Engineer: The target is a CinA C-terminal domain-containing protein from Enterobacteriaceae. Its site combines a strand edge with neighboring helices and loops, and the binder is a 72-residue minibinder.

Target sequence: MLACEVIPSQEETLAQTAHWITERRANHFAGLALAVSGFENEHLNFALATPDGTFALRVRFSTTRYSLAIRQEVCAMMALNMLRRWLNGQDIASEHGWIEVVESMTLSV

Starting binder: SNNNPPFVIYIAIKEDGVEVEMQVSPFGGKSVDEILEEVRKAAKKLVKETDNKKAKKVAKAIAKKAKKLINQ

Predicted starting complex, target first:
């Protein structure tokens, strides 16, 4: 459909973030690659590409409950916590009790 | 909407050390330096909190790279 209308911007899916970092890991010859997507519609996607597959989380931050500063601090903390858990052999899709994880997925090797 | 993430970290664990590269874009009203500082703080916290030797080494390398990029 190439209607004469502007197609609305679509929120990046978790699968898109996961596939993106998987390709980036390969293209950079990295052992691990970690990404945080841009904040959109109160959501962020996190993905960690590893030799065992790619793990990804989608989280929601209510703009009425969480300030922008808090959301930004959490970006780095969440990303590095995913990395820590993988390095420790732990489940990445963990209980972040004060952060709402709304979706998780894995791309297998 | 932007398909490029606000930051990406590439990590290579080698025999002689850990190599880290970062690609950071301004995000959520924060400058690149502000985002790098958040990454550095989180990595330093991870160094203190993990007992895993490899995880500690990786976290140290991330913190060092972030500090270097801030000082450029």
């Amino acid at each position: 459909m190439l209607a004469c209308e502007v197609i609305p911007s679509q929120e990046e899916t978790l699968a898109q973030t996961a596939h993106w970092i998987t390709e980036r890991r390969a293209n950079h010859f990295a052992g691990l690659a970690l990404a945080v997507s841009g904040f959109e519609n109160e959501h962020l996607n996190f993905a960690l590409a590893t030799p065992d597959g790619t793990f990804a989380l989608r989280v929601r931050f209510s703009t009425t409950r969480y300030s922008l500063a808090i959301r930004q601090e959490v970006c780095a903390m969440m990303a590095l916590n995913m990395l820590r858990r993988w390095l420790n052999g732990q489940d990445i899709a963990s209980e972040h009790g004060w952060i709402e994880v709304v979706e998780s997925m894995t791309l297998s090797v | 909407s932007n398909n490029n993430p606000p930051f990406v970290i590439y990590i290579a664990i080698k025999e002689d050390g850990v190599e880290v590269e970062m690609q950071v874009s301004p995000f959520g009203g924060k400058s690149v330096d502000e985002i790098l500082e958040e990454v550095r703080k989180a990595a330093k916290k991870l160094v203190k909190e993990t007992d895993n030797k490899k995880a500690k080494k990786v976290a140290k390398a991330i913190a060092k790279k972030a500090k270097k990029l801030i000082n450029q």

Analyst: Every structure here is a computed model, so the outcomes are predictions rather than measurements.

Engineer: What happens with valine in place of Tyr10, on the binder's first strand?

Analyst: It ranks worse. Tyrosine lies against the target's Arg24, His28, Ala30 and Ala33, while valine only grazes that patch, probably for lack of reach. Tyr10 stays.

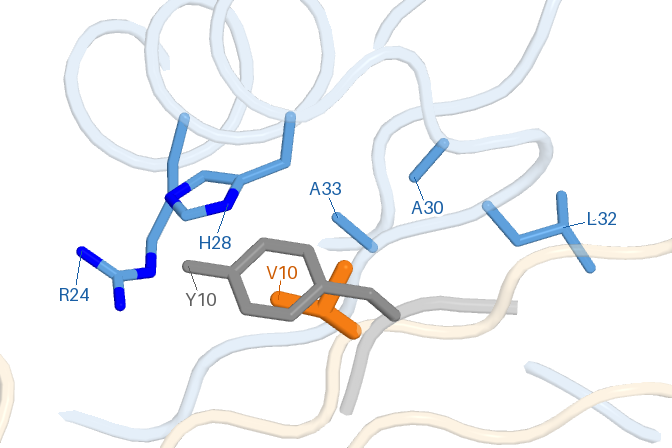
Valine in place of Tyr10 near target Arg24 and His28, with the old side chain gray, the new one orange and target residues blue. Only one of the repeated predictions is pictured each time, with dashes for its possible hydrogen bonds; a bond that most other predictions lack is treated as absent in the text.

Engineer: And leucine in place of Ile9 on that strand, with alanine in place of Leu46 in the first helix?

Analyst: The pair ranks far worse and is dropped. Ile9 pairs its backbone with target Leu34 and rests against it, while Leu46 meets target Arg84. The variant cannot be placed reliably, and the two effects cannot be separated.

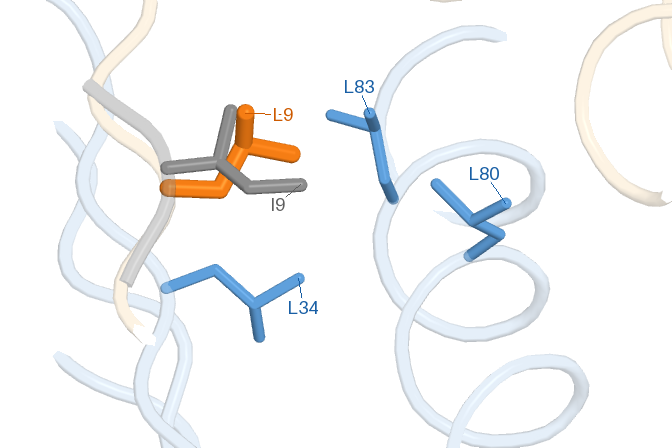
Leucine in place of Ile9, with target Leu34, Leu80 and Leu83.

Engineer: What about arginine in place of Asn52, in a binder loop?

Analyst: Far worse, so asparagine remains. It only brushes the target's Leu87 and Asn88, and the variant has no dependable pose, so the contacts leave this drop unexplained.

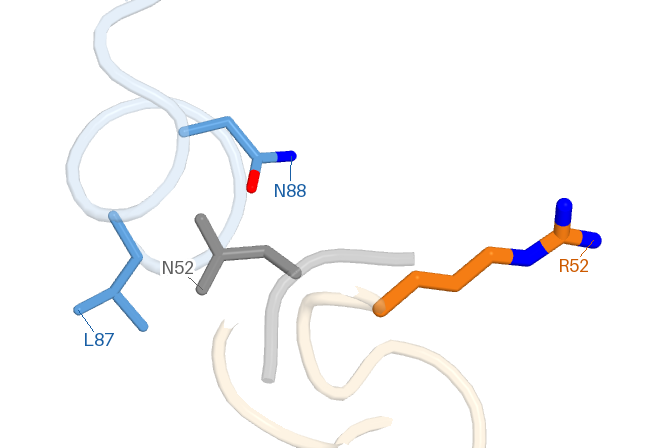
Arginine in place of Asn52, overlaid on the earlier pose beside target Leu87 and Asn88.

Engineer: How does tyrosine in place of Glu38 fare, in the first helix?

Analyst: It ranks about the same and is not kept. Glutamate sits against target Glu73, negative beside negative, whereas tyrosine contacts target Gln72 and Glu73 without a charge. Removing the repulsion is apparently not enough.

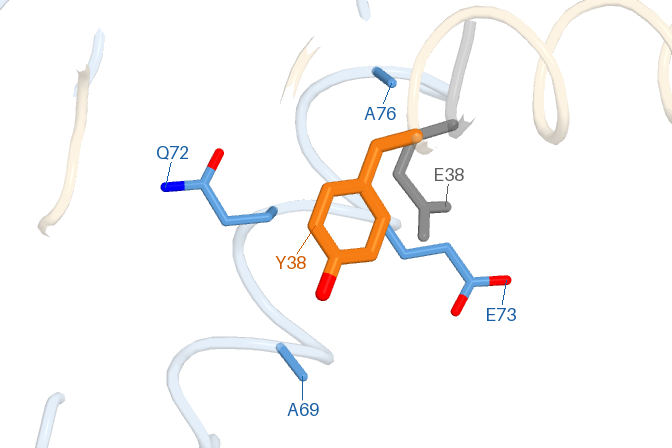
Tyrosine in place of Glu38, near target Gln72 and Glu73.

Engineer: This step puts leucine in place of Phe7, on the first strand.

Analyst: That ranks better and becomes the working design. Phenylalanine touches the target's Val36, Cys75, Ala76 and Ala79. Leucine keeps just the packing and backbone hydrogen bond with Val36, while binder Lys45 gains contact with target Met77. The smaller hydrophobic side chain may let the binder settle more comfortably.

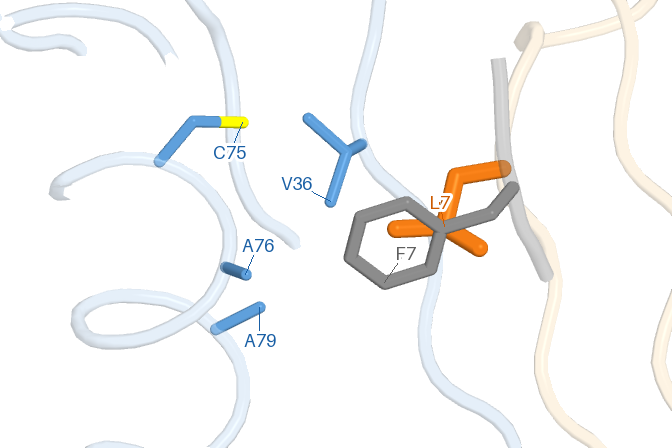
Leucine in place of Phe7, among target Val36, Cys75, Ala76 and Ala79.

Engineer: What of lysine in place of Pro5, in the opening loop, together with serine in place of Glu38?

Analyst: Together they rank better, and both join the working design. Proline rests on the target's Trp20 and Ala35; lysine lies along Trp20 and Ser37 and forms a salt bridge with target Glu12. Serine replaces the like-charge pairing with hydrogen bonds to target Gln72 and Glu73. Both plausibly suit these acidic spots, but neither can take sole credit.

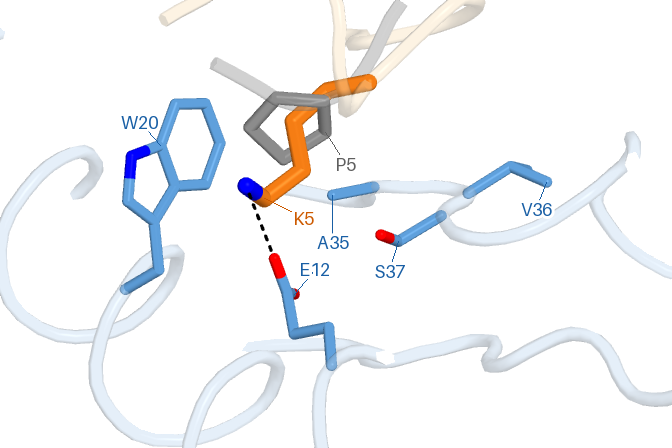
Lysine in place of Pro5, with target Glu12, Trp20 and Ser37.

Engineer: And alanine in place of Lys30, in the loop before the first helix?

Analyst: The ranking hardly moves, and lysine stays. It touches the target's Ala69, hydrogen-bonds to Gln72 and forms a salt bridge with Glu73. Alanine scarcely reaches Gln72, so those interactions seem dispensable, or are offset by new contacts elsewhere.

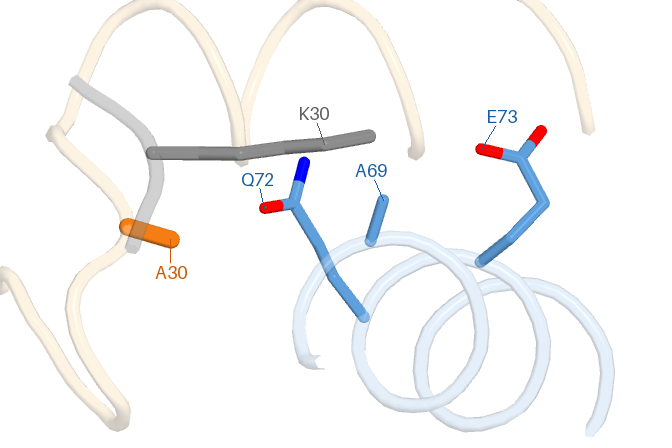
Alanine in place of Lys30, beside target Ala69, Gln72 and Glu73.

Engineer: Next door, what does arginine in place of Gly29 do?

Analyst: It ranks about level and is not carried forward. Both residues merely skim target Leu68, so the long charged side chain appears to find no partner.

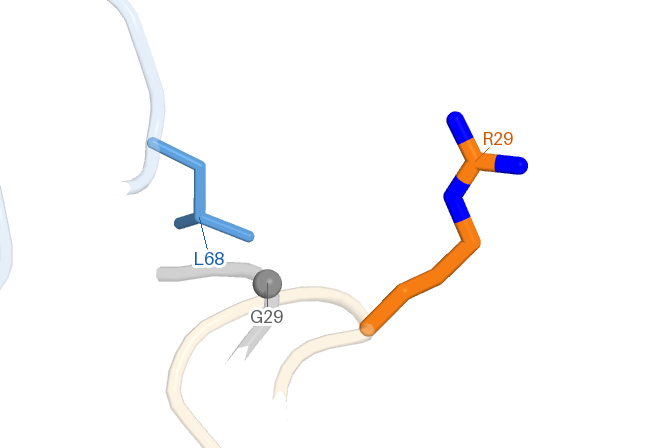
Arginine in place of Gly29, near target Leu68.

Engineer: How about serine in place of Ile9, with tyrosine in place of the loop residue Phe27?

Analyst: This variant ranks far worse and is set aside. Ile9 sits against target Leu34, and Phe27 against target Phe39, Gln72 and Cys75; with both changed, no reliable pose emerges. Added polarity may disrupt these largely hydrophobic contacts, though either mutation could be responsible.

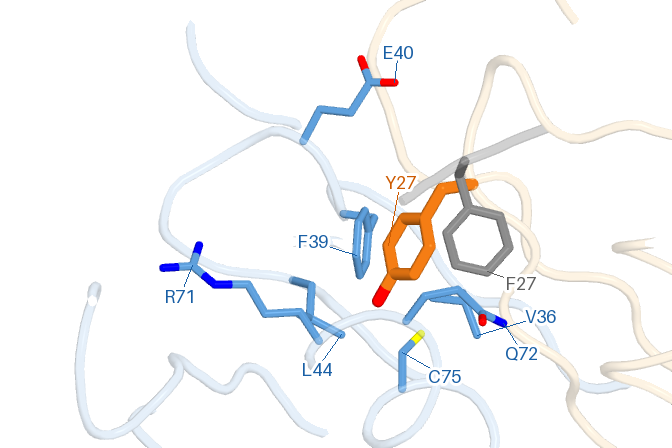
Tyrosine in place of Phe27, overlaid on the earlier pose near target Phe39, Gln72 and Cys75.

Engineer: On the first strand, what follows from leucine in place of Ile11 and leucine in place of Ala12?

Analyst: A far worse ranking, so neither is kept. Ile11 makes backbone hydrogen bonds with the target's Gly31 and Leu32 and nestles against Leu32 and Leu83. The binder shifts, and Leu11 pairs with target Leu34 instead. Where Ala12 grazes target Gly31, Leu12 covers target His28, Ala30 and Ala33. The strand pairing slips out of register, which is the likely cost.

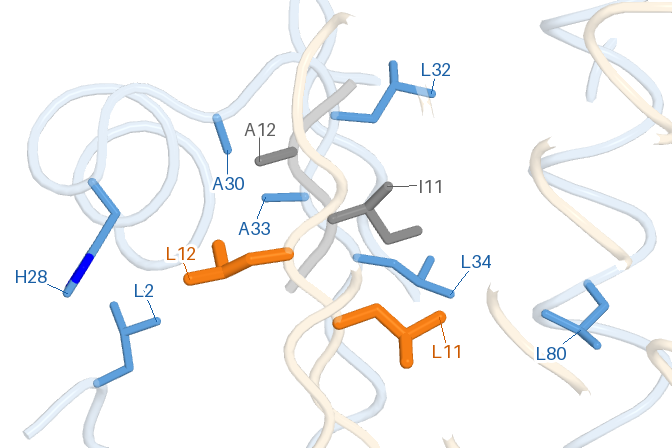
Leucines in place of Ile11 and Ala12 near target His28, Leu32 and Leu34, with the old binder overlaid on the new pose.

Engineer: Take leucine in place of Lys5, along with glutamine in place of Tyr10.

Analyst: That ranks far worse, and the working design stands. Leucine still touches target Trp20 and Ser37 but cannot form the salt bridge to Glu12. Glutamine retains tyrosine's hydrogen bond and packing with target Arg24, yet loses His28, Ala30 and Ala33. The earlier valine result suggests that the missing ring contributes.

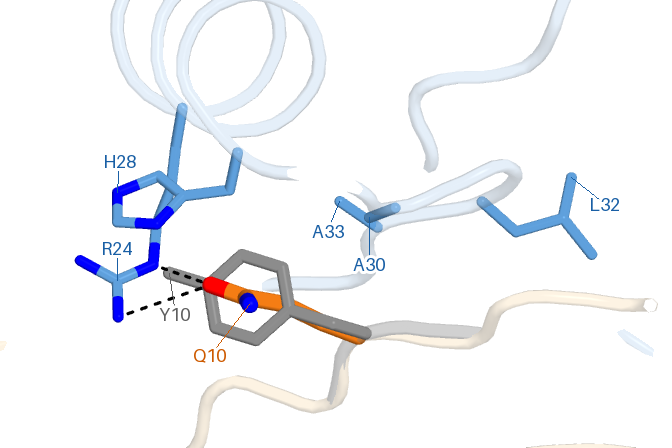
Glutamine in place of Tyr10, with target Arg24, His28, Ala30 and Ala33.

Engineer: Where does histidine in place of Ser38 land?

Analyst: It ranks worse, so serine is retained. Histidine leans on target Gln72 and Glu73 without serine's hydrogen bonds. Since tyrosine also only packs here and brings no gain over glutamate, a small hydrogen-bonding residue seems the best fit.

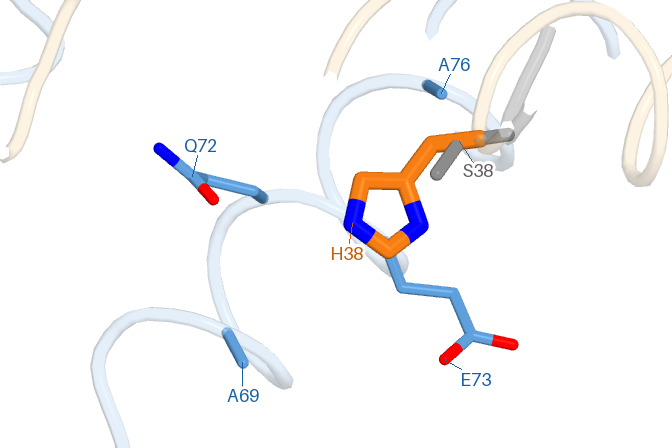
Histidine in place of Ser38, beside target Gln72 and Glu73.

Engineer: And glutamine in place of Lys30?

Analyst: The rank is essentially unchanged, and lysine remains. Glutamine touches target Gln72 but gives up the hydrogen bond there and the salt bridge to target Glu73. As with alanine, this suggests the charge adds little.

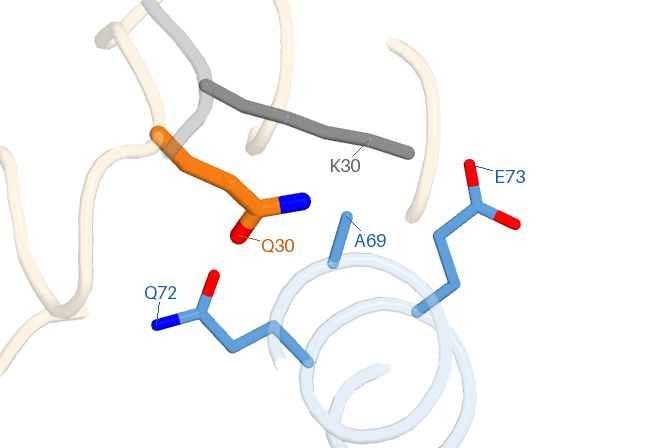
Glutamine in place of Lys30, near target Ala69, Gln72 and Glu73.

Engineer: In the first helix, what about phenylalanine in place of Lys45?

Analyst: It ranks far worse and is discarded. Either side chain contacts target Met77, but with phenylalanine the binder moves, and target Val36 pairs with binder Val8 and Ile9 instead of Leu7. Perhaps the rigid ring cannot fit where flexible lysine does.

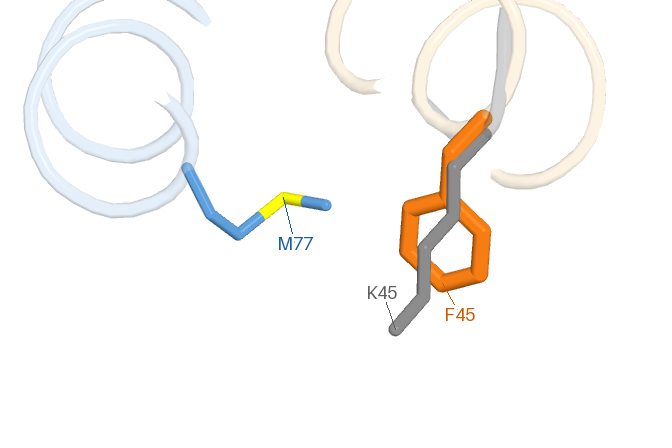
Phenylalanine in place of Lys45, beside target Met77.

Engineer: This step has arginine in place of Leu7.

Analyst: Arginine ranks far worse, so leucine stays. The packing and backbone bond with target Val36 give way to contact with target Trp20 and a salt bridge to Glu12, and the pose shifts. A charge probably suits the hydrophobic spot by Val36 poorly, and the new salt bridge does not appear to compensate.

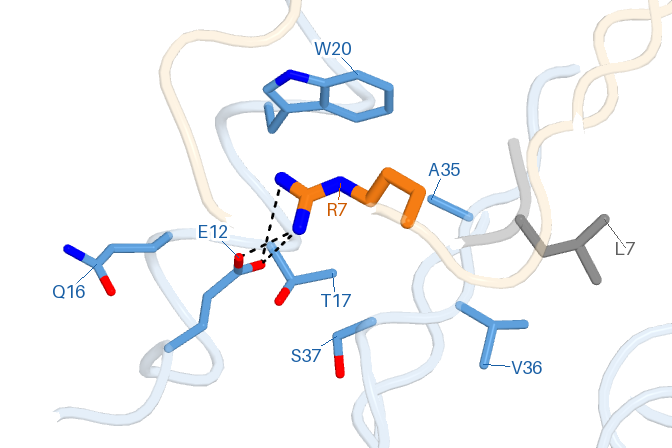
Arginine in place of Leu7 near target Glu12, Trp20 and Val36, with the old binder overlaid on the new pose.

Engineer: What about tryptophan in place of Leu7?

Analyst: That too ranks far worse. Tryptophan still touches target Val36 but loses the backbone hydrogen bond, and binder Phe27 loses contact with target Cys75. With phenylalanine also below leucine, excess bulk is a reasonable explanation.

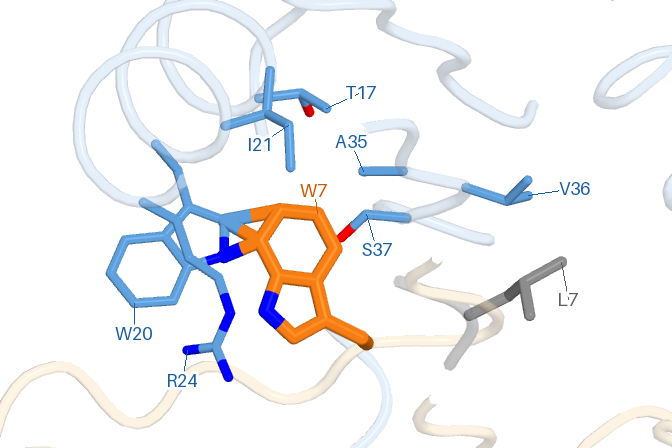
Tryptophan in place of Leu7 near target Trp20 and Val36, with the old binder overlaid on the new pose.

Engineer: Which design is best overall?

Analyst: The one with lysine in place of Pro5, leucine in place of Phe7 and serine in place of Glu38. It ranks far better than the start, and its interface is predicted with confidence.

Its sequence: SNNNKPLVIYIAIKEDGVEVEMQVSPFGGKSVDEILESVRKAAKKLVKETDNKKAKKVAKAIAKKAKKLINQ

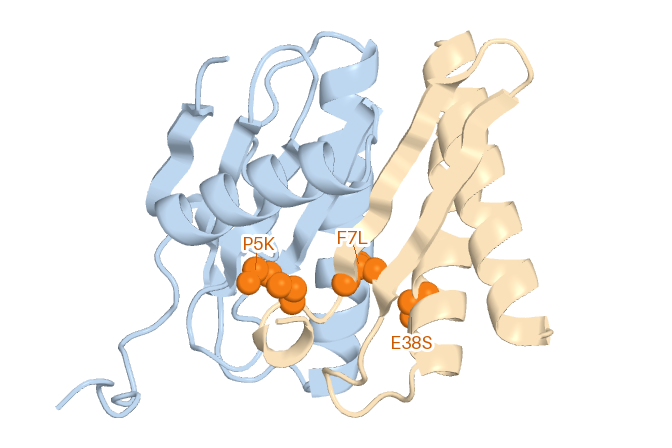
The whole final complex, with the target pale blue, the binder pale orange and side chains that differ from the start as orange spheres.

Engineer: So what does this target want from a binder?

Analyst: The predictions favor a strand held in register, with binder Leu7, Ile9 and Ile11 pairing along the target backbone from Val36 to Gly31 and offering medium-sized hydrophobic side chains. They favor tyrosine at binder position 10, spanning the patch around target Arg24 and His28. Lysine at 5 and serine at 38 are favored as a pair, facing target Glu12 and Glu73 respectively. Binder Phe27 and Leu46 add packing, although no step isolates their value, while positions 29 and 30 tolerate the replacements tried.

The models argue against bulk or positive charge at binder position 7, losing the ring at 10, histidine at 38, phenylalanine at 45 and arginine at 52. More broadly, they disfavor gaining new contacts at the expense of the existing strand pairing.